User: The target is a MoaD/ThiS family protein from Chloroflexota.

Target sequence: MRLHFGGHLSWYDPQKRSHLEIQLARPMQLIELLQELGVPIAEIAVAAVNGQAIALEDARVSNDDRVELYPPVGGGE

Starting binder: DRLREIQAAINIIRTLVENDPNLSSKARKELIKIIKEVRKIIKKVLKDEDDKKLKKKLKKLLKKLAKALKKNGLAILAKYVATMM

In silico complex, binder last:
Amino acid sequence: MRLHFGGHLSWYDPQKRSHLEIQLARPMQLIELLQELGVPIAEIAVAAVNGQAIALEDARVSNDDRVELYPPVGGGE
Amino acid sequence: DRLREIQAAINIIRTLVENDPNLSSKARKELIKIIKEVRKIIKKVLKDEDDKKLKKKLKKLLKKLAKALKKNGLAILAKYVATMM
């Protein structure tokens, strides 16, 4: 699975990578994957699977997928 | 600053609209036209001045964009735009 961290989200990767390739054993919910990666759900304003924006709670991902994540528009961090 | 973050977010929306496989050609063209208008106004606000008229025009165009996104089945992106207003 190809994962793109938009904006500051790459900070949550230990190596600060904005583009990752993740091997999934089976298709899983995106929320479960983010929890395993240590990415807070509140940091995600937009999730897109294969170019289509989808509600985070509805997203399931597999090894063939391209996933993009974008944070909220910041103003007060 | 917030305007530059809004500019970046609008560019993200443009890319997602351009590349959405389930969006009709008609809906894509409508949305891209509005996005172009939004991008032009943001550029003016960033360069020319903190003109209240330009900021009001930006807010009106963002509302237009949010409505068009929702109408075309992109409610998640419409919510994202709403956070910019």

Advisor: All structures and outcomes here come from computer predictions, not laboratory measurements.

User: In the binder's first helix, Ile12 rests on target Tyr70 and Asn19 grazes target Gly51. Could Ile12 to Phe with Asn19 to Leu weaken the interaction?

Advisor: Yes, it likely does, so the starting binder remains the working design. Phe12 spreads across target Val46, Ala48, Glu68 and Tyr70, but Leu19 finds no steady partner, and binder Asn22 loses its hydrogen bond to target Gln52. The bulky ring may shift the helix, though neither substitution is tested alone.

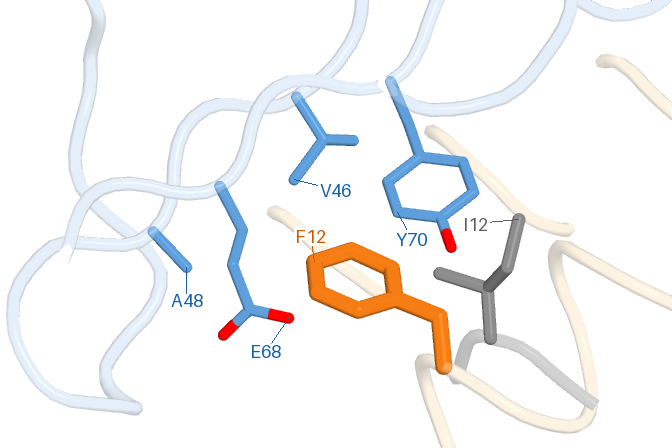
Ile12 to Phe beside target Val46, Ala48, Glu68 and Tyr70, with the old side chain gray, the new one orange and target residues blue. The close-ups each come from a single predicted structure, whose polar contacts are dashed; a bond that most other predictions lack is treated as absent in the text.

User: Binder Glu5 hydrogen-bonds to the backbone of target Gly74, and Leu77, in the fourth helix, contacts target Val46 and Ala53. Glu5 to Asp with Leu77 to Ile: gain, loss or wash?

Advisor: A predicted gain, and this becomes the working design. Asp5 lies against Gly74, and Ile77 keeps only Ala53. Binder Ala9, Pro21 and Tyr80 pick up target Val73, Gly51 and Pro72, respectively. The binder may seat better overall, but the credit belongs to the pair.

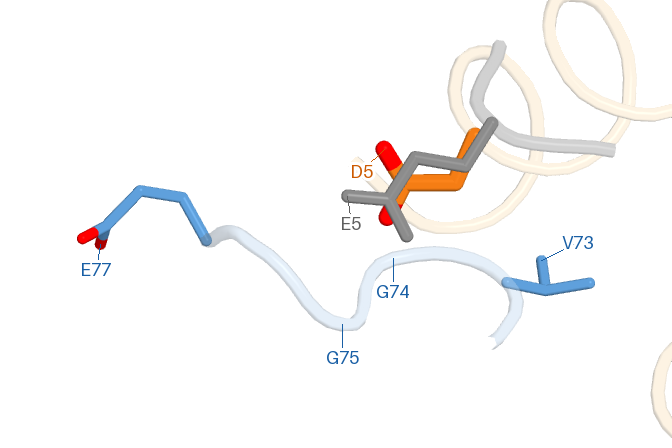
Glu5 to Asp near target Val73, Gly74, Gly75 and Glu77.

User: Pro21, in a binder loop, sits against target Gly51. Following Pro21 to Arg, how does binding compare with the working design?

Advisor: It is predicted to be far worse. Arg21 only brushes target Gln52, while binder Asp5, Ala9 and Asn22 lose their contacts. Proline's rigid ring probably shapes the loop in a way flexible arginine cannot.

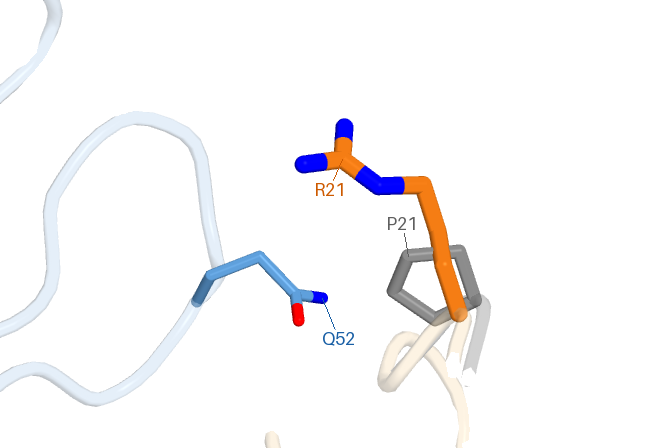
Pro21 to Arg near target Gln52, with the old binder overlaid on the new pose.

User: Binder Arg2 scarcely reaches target Val73. What does Arg2 to Phe do?

Advisor: Predicted binding holds steady, and the working design keeps Arg2. Phe2 is just as marginal a neighbor of Val73, so this end of the helix probably contributes little directly.

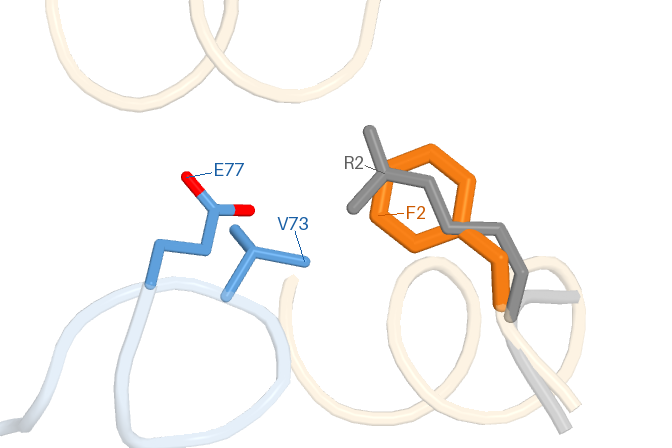
Arg2 to Phe near target Val73 and Glu77.

User: Binder Asp5 touches target Gly74, and Ile76 covers target Ala53, Ile54 and Ala55. Your verdict on Asp5 to Glu with Ile76 to Leu: tighter, looser or the same?

Advisor: Much looser, by prediction. Glu5 regains its backbone hydrogen bond and Leu76 covers the same patch, but binder Ala9 leaves target Val73 and Tyr80 leaves target Pro72. Either change in shape could be disturbing the fit.

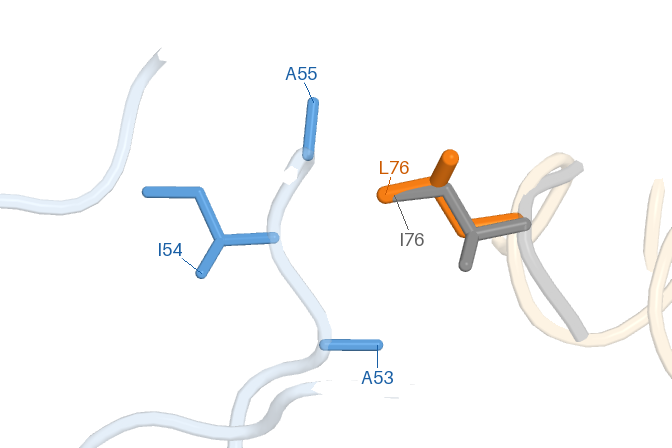
Ile76 to Leu against target Ala53, Ile54 and Ala55.

User: Binder Met84, late in the fourth helix, leans on target Val73. Does Met84 to Leu retain, exceed or fall short of the working design's binding?

Advisor: It is expected to fall short. Leu84 still meets Val73, but the same Ala9 and Tyr80 contacts disappear. Unbranched methionine may adapt to this spot more easily than leucine.

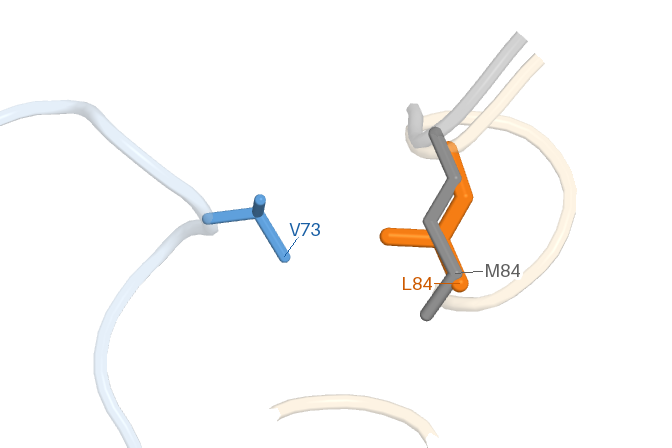
Met84 to Leu beside target Val73.

User: Binder Ala9 contacts target Val73, and Leu16 contacts target Tyr70. Could Ala9 to Val with Leu16 to Ala weaken the interaction?

Advisor: Yes, it likely weakens it greatly, and no reliable bound arrangement emerges. Valine may crowd a close approach, or alanine may leave a hydrophobic gap; this variant cannot separate the two.

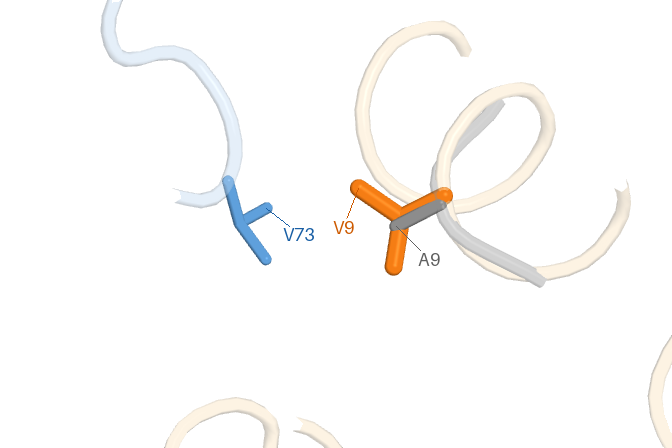
Ala9 to Val near target Val73, with the variant overlaid on the earlier pose.

User: In the binder loop, Asp20 skims target Gly51 and Gln52, and Asn22 hydrogen-bonds to Gln52. Asp20 to Pro with Asn22 to Gln: gain, loss or wash?

Advisor: A large predicted loss. Pro20 has no lasting contact, Gln22 hardly reaches Gln52, and binder Asp5, Ala9 and Pro21 lose their partners. Proline restricts the backbone and might bend the loop away, although both substitutions are suspects.

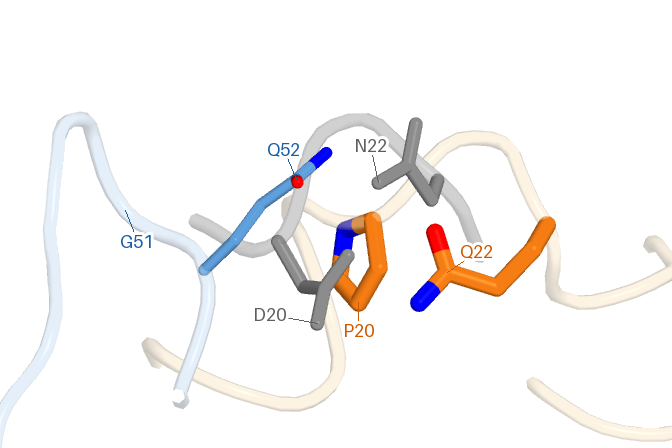
Asp20 to Pro and Asn22 to Gln near target Gly51 and Gln52.

User: Following Asn22 to Gln alone, at the position that hydrogen-bonds to target Gln52, how does the binder compare?

Advisor: It is predicted to bind comparably, and the working design keeps Asn22. Gln22 makes only glancing contact, so the hydrogen bond seems dispensable. That points to Pro20, alone or in combination, as the previous variant's problem.

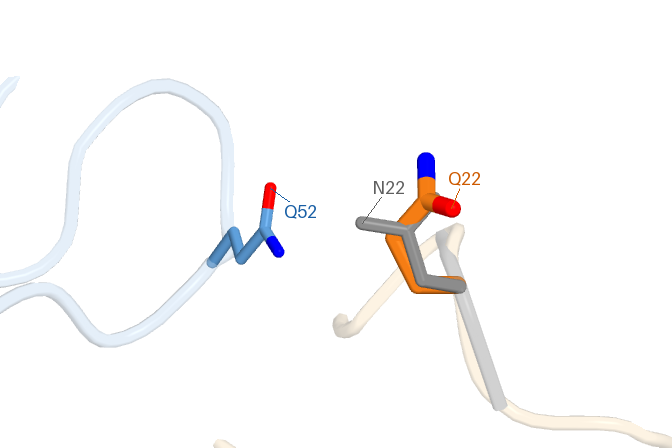
Asn22 to Gln near target Gln52.

User: Binder Leu16 touches target Tyr70. Binder Tyr80 lies on target Ala45, Val46, Pro72 and Val73 and hydrogen-bonds to the Pro71 backbone. What does Leu16 to Arg with Tyr80 to Arg do?

Advisor: It sharply weakens predicted binding, leaving no dependable pose. Burying two charges against a largely nonpolar surface is probably costly, though their separate shares are unknown.

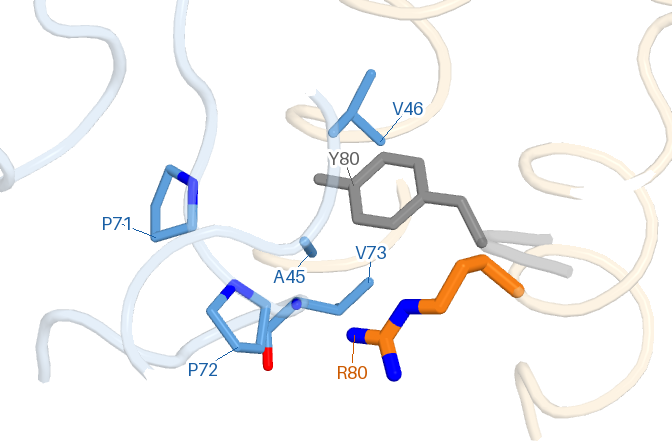
Tyr80 to Arg near target Ala45, Val46, Pro71, Pro72 and Val73, with the variant overlaid on the earlier pose.

User: With binder Asp5 on target Gly74 and Tyr80 on that same patch, is Asp5 to Glu with Tyr80 to Met tighter, looser or the same?

Advisor: Far looser in the prediction, again without a trustworthy pose. Methionine is hydrophobic but lacks tyrosine's flat ring and hydroxyl, which may matter here. Glu5 could also contribute.

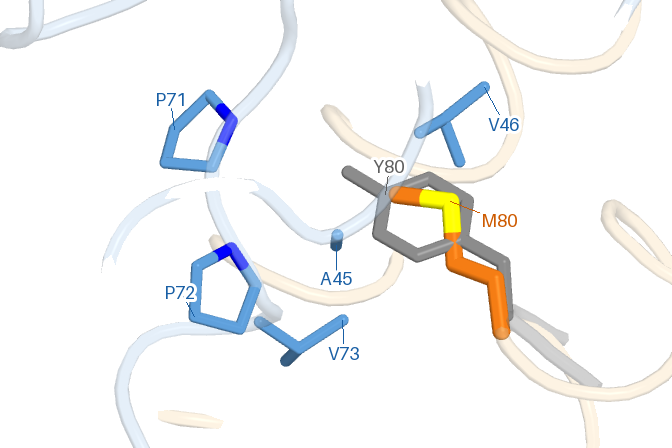
Tyr80 to Met near target Ala45, Val46, Pro71, Pro72 and Val73.

User: Binder Asn19 and Asp20 both graze target Gly51, and Asp20 also grazes Gln52. Does Asn19 to Thr with Asp20 to Leu retain, exceed or fall short of the working design's binding?

Advisor: It is computed to fall far short, and its placement on the target is uncertain. Such light contacts do not explain the drop. Asparagine and aspartate often stabilize helix ends and turns, so the loop's shape may suffer.

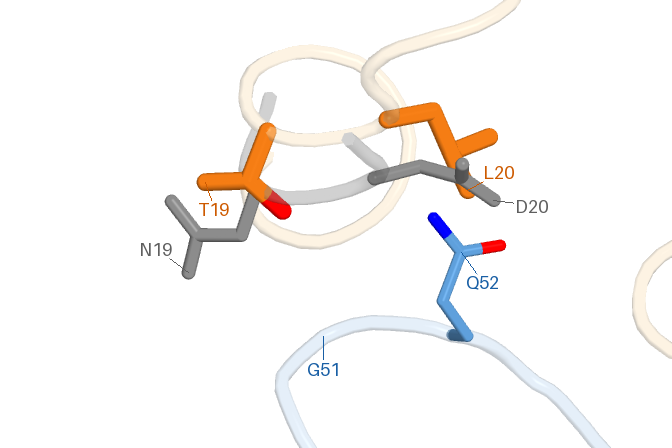
Asn19 to Thr and Asp20 to Leu near target Gly51 and Gln52.

User: Binder Asp5 nestles against target Gly74. Could Asp5 to Lys weaken the interaction?

Advisor: Yes, it likely weakens it a great deal. Lys5 leaves Gly74 and only brushes target Val73. Both acidic residues can reach this glycine, so a long, positive side chain seems poorly suited to it.

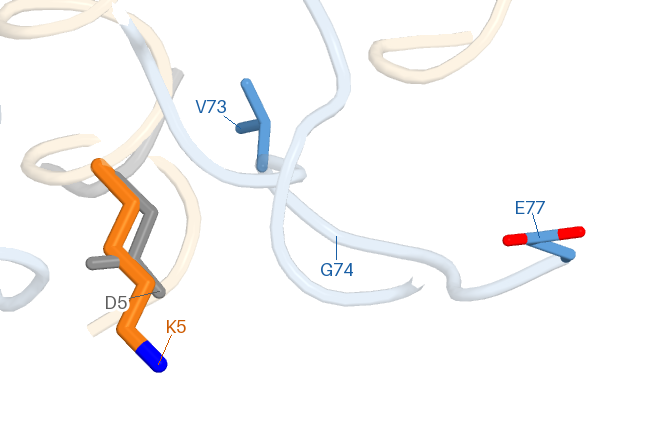
Asp5 to Lys near target Val73, Gly74 and Glu77.

User: Binder Thr15, in the first helix, has no steady target contact. Thr15 to Arg: gain, loss or wash?

Advisor: A large predicted gain, making this the working design. Arg15 forms a salt bridge with Glu77, the target's last residue. Binder Ala8 and Ile12 now also touch Glu77, and Asn11 hydrogen-bonds to it. Arginine's reach and charge probably hold the target's tail along the helix.

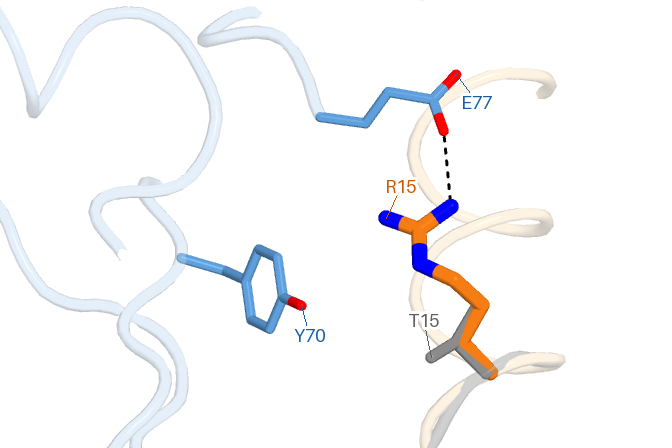
Thr15 to Arg near target Tyr70 and Glu77.

User: Binder Asp5 still meets target Gly74, and Tyr80 rests on target Ala45, Val46, Pro72 and Val73. Following Asp5 to Glu with Tyr80 to Trp, how does binding compare?

Advisor: It is predicted to be much worse. Glu5 hydrogen-bonds to the Gly74 backbone. Trp80 hydrogen-bonds to the target's Pro71 backbone but trades Pro72 and Val73 for Tyr70. Binder Arg15 engages target Glu68 and Tyr70, while Ala8 and Asn11 lose Glu77, suggesting a displaced tail.

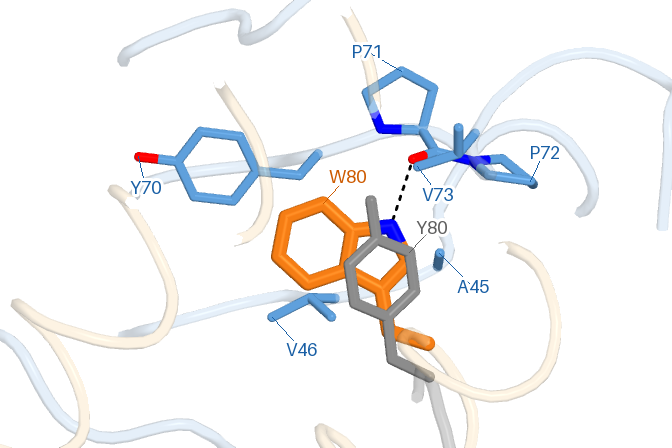
Tyr80 to Trp, in the paired variant, among target Ala45, Val46, Tyr70, Pro71, Pro72 and Val73.

User: What does Tyr80 to Trp do alone, on that same patch?

Advisor: It also greatly weakens predicted binding, so tryptophan suffices for the loss. Trp80 keeps target Val73 but again swaps Pro72 for Tyr70, and binder Arg15 again turns to target Glu68. Binder Asp5, Ala8 and Ala9 lose their contacts. The larger ring probably fits poorly beside the start of the tail.

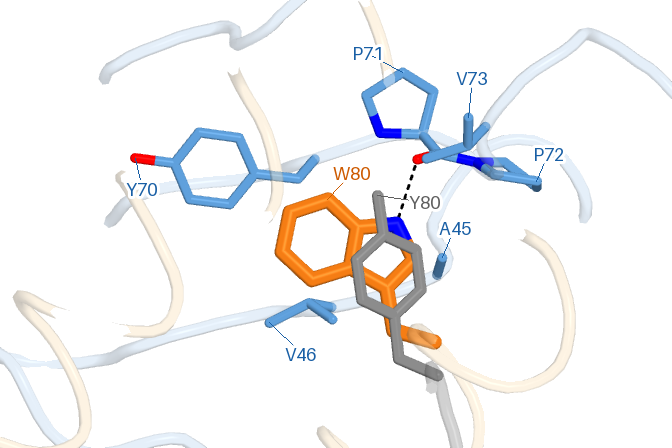
Tyr80 to Trp among target Ala45, Val46, Tyr70, Pro71, Pro72 and Val73.

User: Binder Leu3 makes no consistent contact with the target. Is Leu3 to His tighter, looser or the same?

Advisor: Much looser, according to the prediction. His3 has no steady contact either, yet binder Arg15 turns to target Glu68 and Tyr70, and Ala8, Asn11 and Ile12 lose target Glu77. Direct contacts cannot explain this; Leu3 may support the binder's own fold.

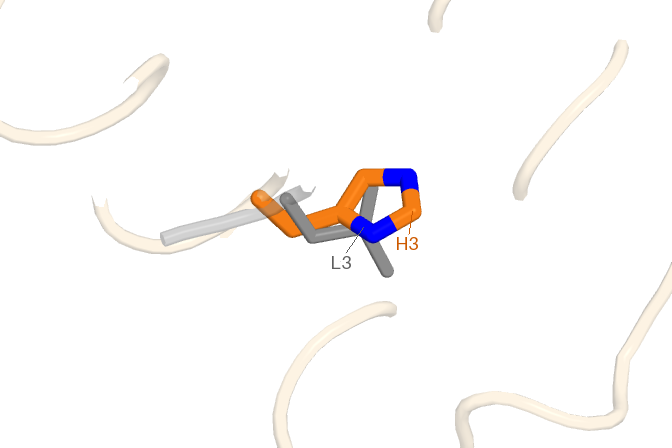
Leu3 to His, with no target residue close enough to show.

User: Which design comes out best, and what does this target want?

Advisor: The best carries Glu5 to Asp, Leu77 to Ile and Thr15 to Arg. It has a confidently modelled interface and is predicted to bind far better than the starting binder.

Final sequence: DRLRDIQAAINIIRRLVENDPNLSSKARKELIKIIKEVRKIIKKVLKDEDDKKLKKKLKKLLKKLAKALKKNGLAIIAKYVATMM

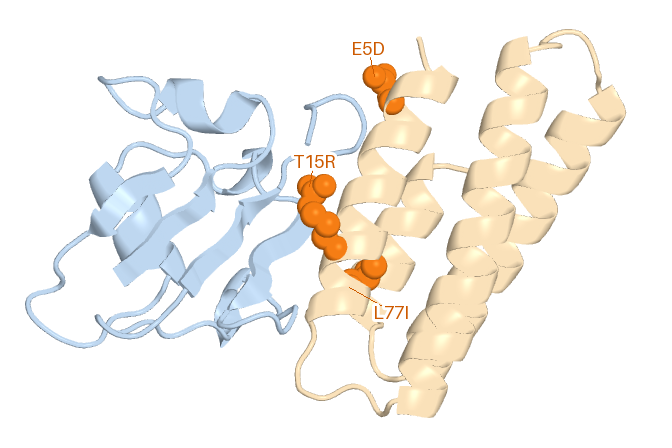
The final complex, with the target pale blue, the binder pale orange and side chains that differ from the start as orange spheres.

The predictions favor a nonpolar core in the binder's fourth helix: Tyr80 over target Ala45, Val46, Pro72 and Val73, flexible Met84 on Val73, and Ile76 and Ile77 around target Ala53. They also favor a first helix that holds the target's tail, with Asp5 at Gly74, small Ala9 at Val73, and Arg15 pairing with Glu77, supported by Ala8, Asn11 and Ile12. In the binder loop, they favor rigid Pro21 against target Gly51, while positions 2 and 22 each tolerate the one alternative tried.

They argue against tryptophan at binder position 80, leucine at 84, lysine at 5, arginine at 21 and histidine at 3. Replacing Ala9, Ile12, Leu16, Asn19, Asp20 or Ile76 also looks risky, though that evidence comes only from paired substitutions. New contacts alone are a poor guide, since every variant in which Arg15 pairs with target Glu68 is predicted to bind far worse.